A phenylalanine on a helix of CusR, a bacterial DNA-binding transcriptional activator, lies in the middle of the site considered here, between a short strand and a patch of aliphatic side chains. The binder is a nanobody. Every structure and outcome below is a computational prediction, judged at the interface rather than measured.

Target: MTRGATRITLTSKEFTLLEFFLRHQGEVLPRSLIASQVWDMNFDSDTNAIDVAVKRLRAKIDNDFEPKLIQTVRGVGYMLEVPDGR

Starting nanobody: QVQLVESGGGSVQAGGSLRLSCAASGKTSSIDRVGWFRQAPGKEREGVAALLPRFGFVYYADSVKGRFTVSLDNAKNTVYLQMNSLKPEDTALYYCAAVDGYPPGHMEPAAYDYWGQGTQVTVSA

Residues are numbered sequentially along each chain, not by an antibody scheme. At the start, the nanobody's CDR2 runs alongside the target's strand at I8 to L10, while all three CDRs touch that phenylalanine, F15. Each variant is made from, and compared with, the best design so far.

Problem. The nanobody's F57, in CDR2, rests against CusR's I8, L10, L18 and I61. Is F57W predicted to make a better or a worse binder?

Solution. A far worse one. No reliable pose emerges, so the larger ring may not fit this hydrophobic pocket with its present neighbours. F57 stays.

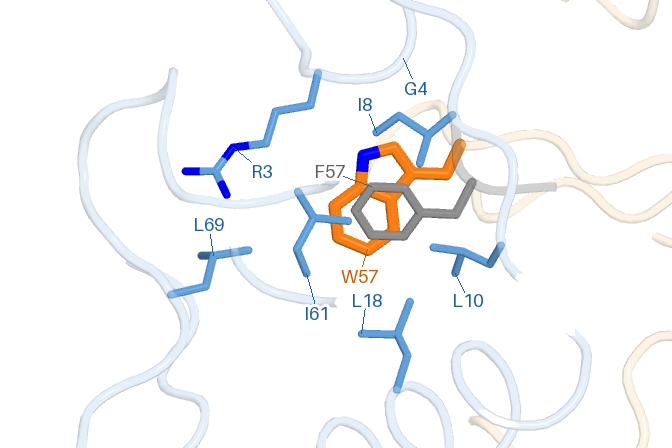
F57W near CusR's I8, L10, L18 and I61, with the old side chain gray, the new one orange and target residues blue. Here and below, any dashes link polar atoms that lie close in one sampled model; the text counts only contacts that most of the models share.

Problem. In CDR3, Y102 lies against CusR's E19 and L22 and hydrogen-bonds through its backbone to R23, which the nanobody's P104 also touches. How does Y102N/P104I affect the modelled bound state?

Solution. It is destabilised. I104 still meets R23, but N102 only grazes the target. The pose shifts, and the nanobody's R33 loses its salt bridge to E19. Losing the ring is a plausible cause, though the two edits are not separated. Neither is kept.

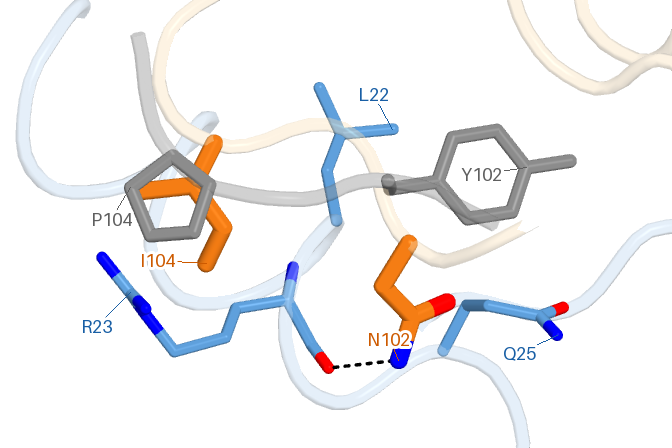
Y102N/P104I by CusR's L22, R23 and Q25, with the old binder laid onto the new pose.

Problem. Y59, in CDR2, contacts CusR's T11, S12 and F15. Is Y59K predicted to be better, worse or a tie?

Solution. Worse, so it is dropped. Lysine touches the same residues, and the contacts alone do not explain the loss. A flexible, charged chain may be a poor neighbour for these uncharged groups.

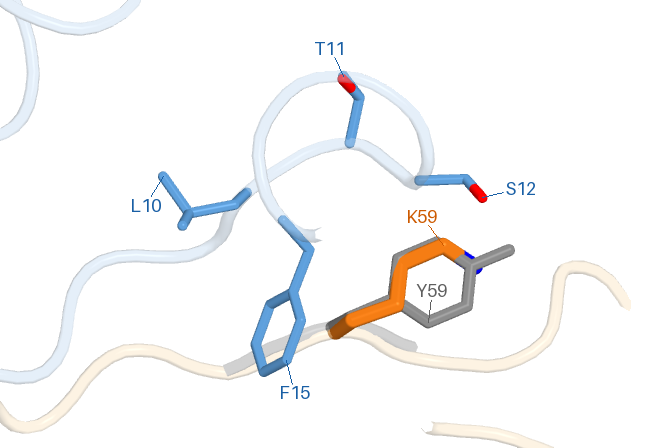
Y59K beside CusR's T11, S12 and F15.

Problem. R54, in CDR2, leans on CusR's V82 and hydrogen-bonds to the backbone of R86. Does R54W weaken predicted binding?

Solution. No, it looks about the same, and R54 stays. W54 lies against the target's R86, which also gains a hydrogen bond from the nanobody's S29 backbone and a salt bridge with its D32. These may offset the lost contacts.

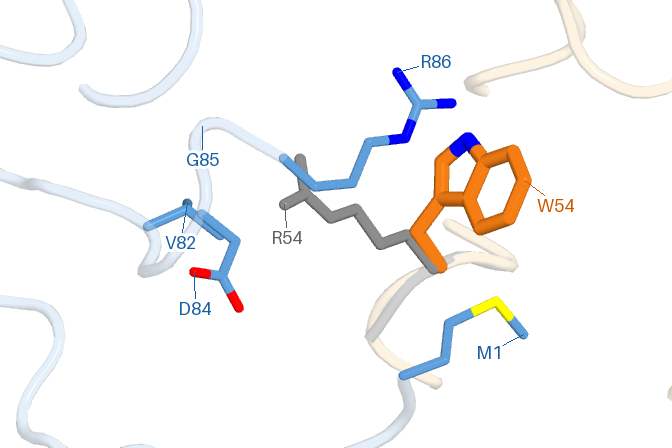
R54W near CusR's V82, D84 and R86.

Problem. Y102 covers both E19 and L22 on the target's helix. How does Y102A fare in the prediction?

Solution. It fares far worse and is discarded. Alanine keeps the backbone bond to R23 and a contact with E19 but cannot reach L22. This suggests that the tyrosine's broad side chain supplies much of the position's value.

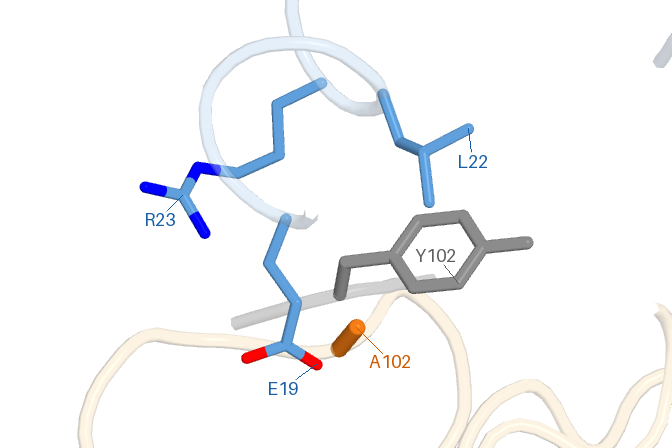
Y102A facing CusR's E19, L22 and R23.

Problem. In CDR2, G56 pairs backbone to backbone with CusR's I8, and V58 with I8 and L10. What affinity change is expected for G56Q/V58M?

Solution. None to speak of, and neither edit is adopted. The pose shifts so that Q56 pairs with the target's G4 and M58 with T2, while the nanobody's R33 loses its salt bridge. Backbone bonds depend little on sequence, which may let CDR2 find a comparable pairing elsewhere.

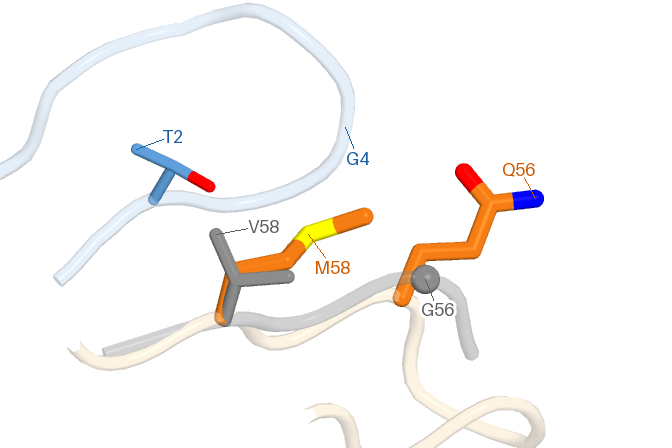
G56Q/V58M by CusR's T2 and G4, with the old binder laid onto the new pose.

Problem. R54 touches V82 and R86 in the target's C-terminal tail. Should R54E give a better or a worse binder?

Solution. A far worse one is predicted, with no dependable pose, and R54 remains. Since neutral tryptophan is tolerated, the likely trouble is the new negative charge near CusR's D84.

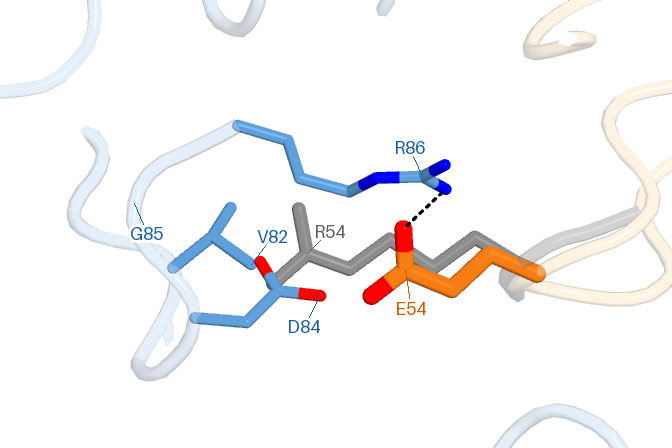
R54E near CusR's V82, D84 and R86.

Problem. F55, in CDR2, spans CusR's L22 and V82. What does F55V do to the modelled bound state?

Solution. It destabilises it greatly and is set aside. Valine retains L22 but loses V82, and a new contact between the nanobody's L52 and the target's L18 does not compensate. Bridging this patch seems to require a large side chain.

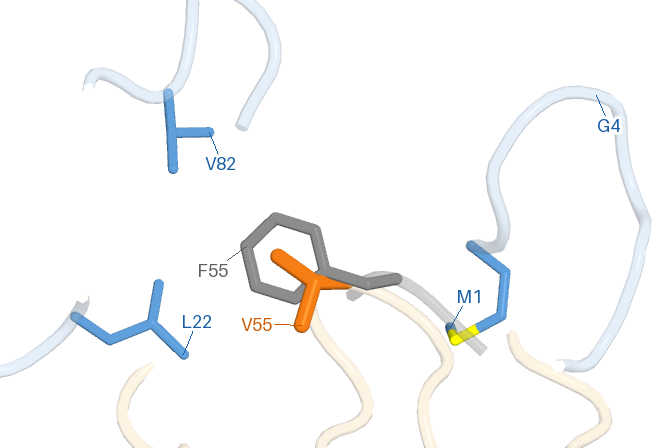
F55V with CusR's L22 and V82.

Problem. R33, in CDR1, lies on CusR's F15 and forms a salt bridge with E19, while G56 pairs with the target's I8. Is the prediction for R33N/G56A better, worse or a tie?

Solution. Far worse, so neither edit survives. N33 makes no lasting contact, A56 pairs with the target's G4, and the shifted nanobody loses contacts with F15 and I8. The missing salt bridge alone is an incomplete explanation, because G56Q/V58M also loses it and ties.

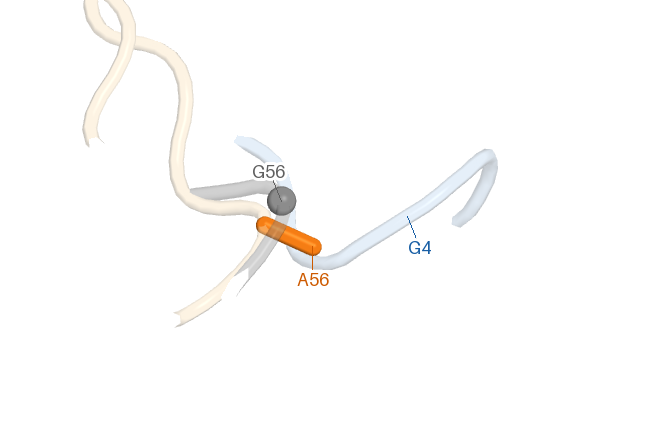
G56A by CusR's G4, with the old binder laid onto the new pose.

Problem. L52 in CDR2 touches CusR's F15, and P104 in CDR3 touches R23. Does L52I/P104R weaken predicted binding?

Solution. No, binding looks unaffected, and the starting design remains the best so far. I52 keeps F15, while R104 reaches the target's Q37 backbone and forms a salt bridge with D40. The nanobody's F55 loses L22, so gains and losses may cancel.

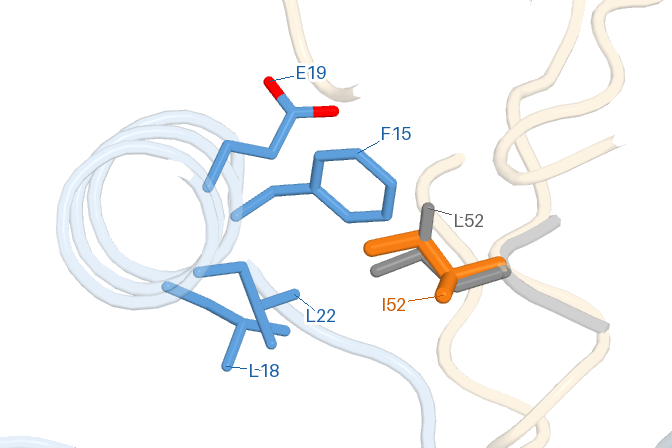
L52I near CusR's F15, L18 and L22.

Problem. Y59 lies across the target's T11, S12 and F15. How is Y59V expected to fare?

Solution. It fares better and is carried forward. V59 touches only F15, while its neighbour V58 gains a contact with CusR's R7. Unlike lysine, valine is compact, nonpolar and well suited to strands, so it may help CDR2 settle against the target. Fewer contacts at one position need not mean a poorer interface.

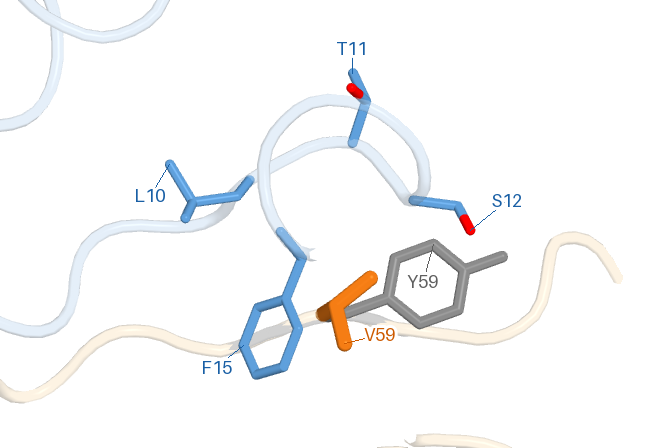
Y59V beside CusR's T11, S12 and F15.

Problem. S29, in CDR1, only brushes CusR's R86. What is the expected affinity change for S29N?

Solution. Essentially none, and S29 stays. Asparagine finds no steady partner, as might be expected of a small polar swap at the rim.

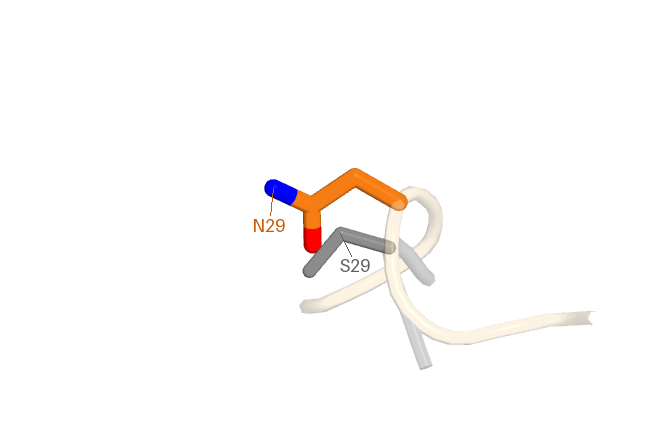
S29N, with no target residue close enough to be drawn.

Problem. G56 meets the target only through its backbone bond with I8. Is G56H predicted to make a better or a worse binder?

Solution. A better one, and H56 joins V59. Histidine keeps the I8 pairing, lies against CusR's G4, T6 and R7, and hydrogen-bonds to the G4 backbone. The nanobody's T69 also reaches R7, although its R54 loses the bond to R86. The ring probably helps by engaging the N-terminal loop without displacing the strand, unlike the variants containing Q56 or A56.

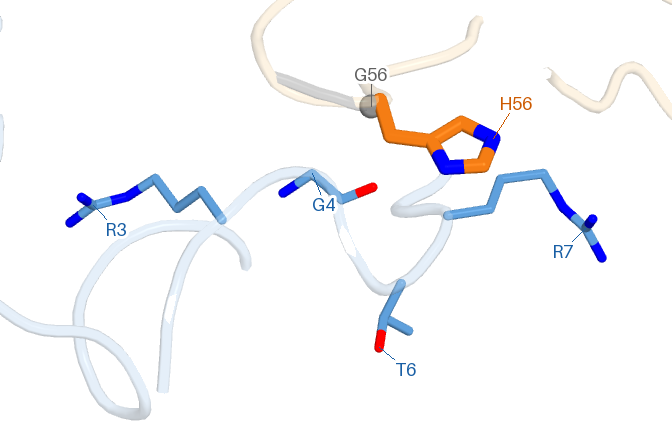
G56H against CusR's G4, T6 and R7.

Problem. F55 touches CusR's L22 and V82, and F57 now touches R3, I8, L10, L18 and I61. How does F55W/F57W affect the modelled bound state?

Solution. It is stabilised, and both edits are kept. W55 retains L22 and V82, adds R3 and pairs with the G4 backbone. W57 gives up R3 and L10 but reaches L69, while the nanobody's R54 leaves V82. The two larger rings may fill the hydrophobic surface more fully. F57W does badly alone in the starting design, so its value evidently depends on its surroundings.

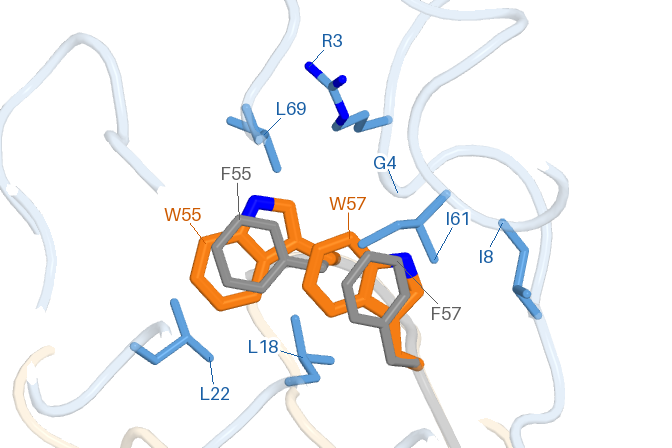
F55W/F57W among CusR's R3, I8, L18, L22, I61 and L69.

Problem. W57 sits among the target's I8, L18, I61 and L69. Is W57M predicted to be better, worse or a tie?

Solution. Far worse, and W57 stays. Methionine touches I8, L10, L18 and I61. The nanobody's W55 takes over L69, but its H56 loses T6 and R7. Hydrophobicity alone seems insufficient, and a rigid ring may both fill the pocket and brace CDR2.

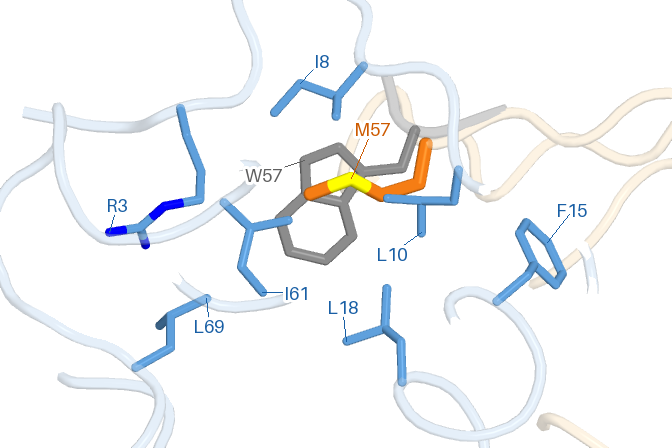
W57M among CusR's I8, L10, L18, I61 and L69.

Problem. W55 contacts CusR's R3, L22 and V82 and pairs with G4. Does W55F weaken predicted binding?

Solution. Yes, greatly. No trustworthy pose is found, and W55 is retained. This reversion recreates the combination of F55 and W57 seen in the first variant, with the same result, suggesting that W57 needs W55 beside it.

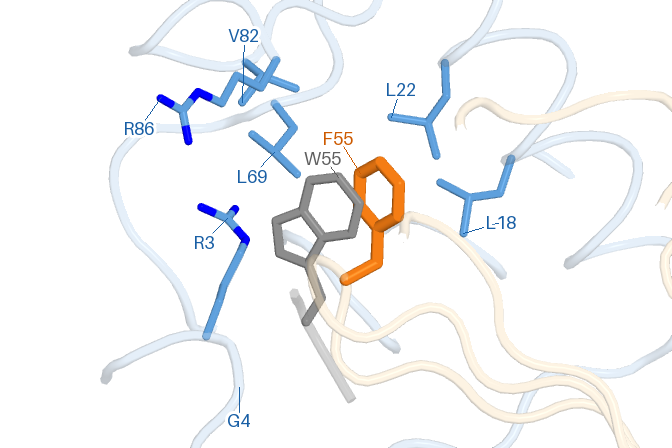
W55F near CusR's R3, L22 and V82, with the variant laid onto the earlier design's pose.

Problem. R54 now forms a salt bridge with CusR's D84, and W57 contacts I8, L18, I61 and L69. How is R54K/W57F expected to fare?

Solution. It fares worse and is not kept. K54 loses the salt bridge and merely skims the target's G4, while F57 trades L69 for L10. Either change could be responsible.

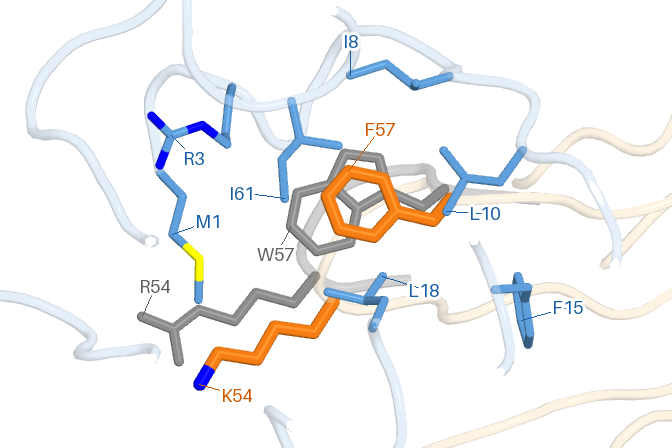
R54K/W57F near CusR's I8, L10, L18 and I61.

Problem. Y102 still rests on the target's E19 and L22, with its backbone bonded to R23. What affinity change is expected for Y102Q?

Solution. A decrease, so Y102 stays. Glutamine keeps L22 and the backbone bond but loses E19. The nanobody's H106 gains contacts with T16 and E19, including a hydrogen bond to the latter, while its R33 stops packing on E19. A slender polar chain probably covers the helix less well than a ring.

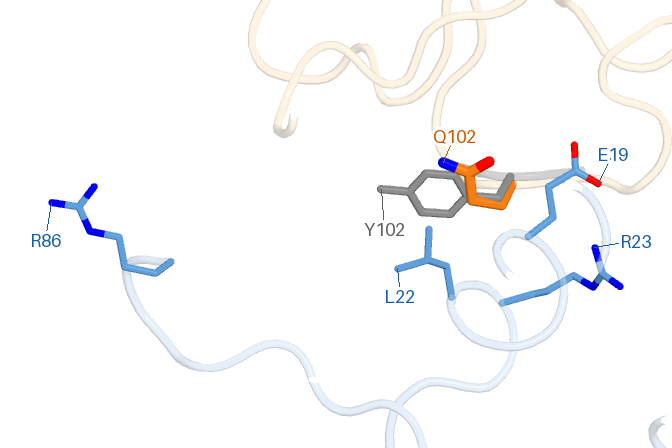
Y102Q facing CusR's E19, L22 and R23.

Problem. Y102 has these same partners, acidic E19, nonpolar L22 and basic R23. Is Y102R predicted to make a better or a worse binder?

Solution. A worse one, and it is dropped. Arginine keeps L22 and the R23 backbone bond but forms no salt bridge with E19. The nanobody's D32 gains one with the target's R86, while its H56 loses T6. Again, length seems no substitute for an aromatic face.

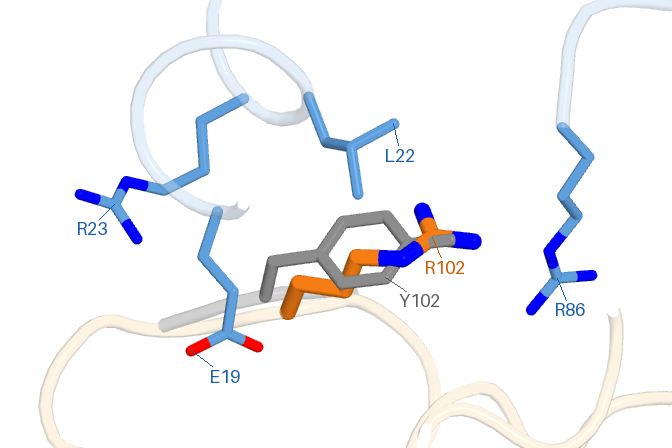
Y102R facing CusR's E19, L22 and R23.

The best design overall carries F55W/G56H/F57W/Y59V, all in CDR2. It is predicted to bind far better than the start, with a confidently modelled interface.

Final nanobody: QVQLVESGGGSVQAGGSLRLSCAASGKTSSIDRVGWFRQAPGKEREGVAALLPRWHWVVYADSVKGRFTVSLDNAKNTVYLQMNSLKPEDTALYYCAAVDGYPPGHMEPAAYDYWGQGTQVTVSA

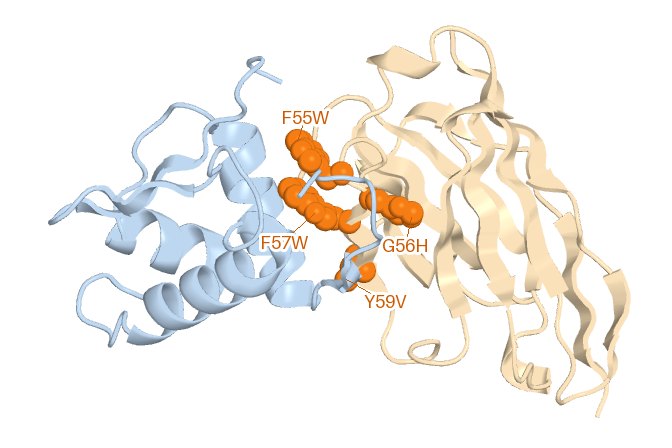
The final complex, with CusR pale blue, the nanobody pale orange and side chains that differ from the start as orange spheres.

Against CusR, the predictions favor a CDR2 that pairs with the target's strand at I8 and L10, through the backbone of binder positions 56 and 58, and sets large rings on the hydrophobic surface beside it. Tryptophans at 55 and 57 do best together, one spanning the target's L22 and V82 and the other sitting among I8, L18, I61 and L69. Histidine at 56 adds a hold on the target's N-terminal loop, and compact valine at 59 suits F15. On the helix, the models favor tyrosine at 102 across E19 and L22. The binder's R33 and R54 form salt bridges with E19 and D84, though neither bridge is shown to be essential.

The predictions argue against valine at 55, methionine at 57, W57 next to F55, glutamate at 54, lysine at 59, and small or flexible replacements for Y102. Binder positions 29, 52 and 104 appear more forgiving, on limited evidence.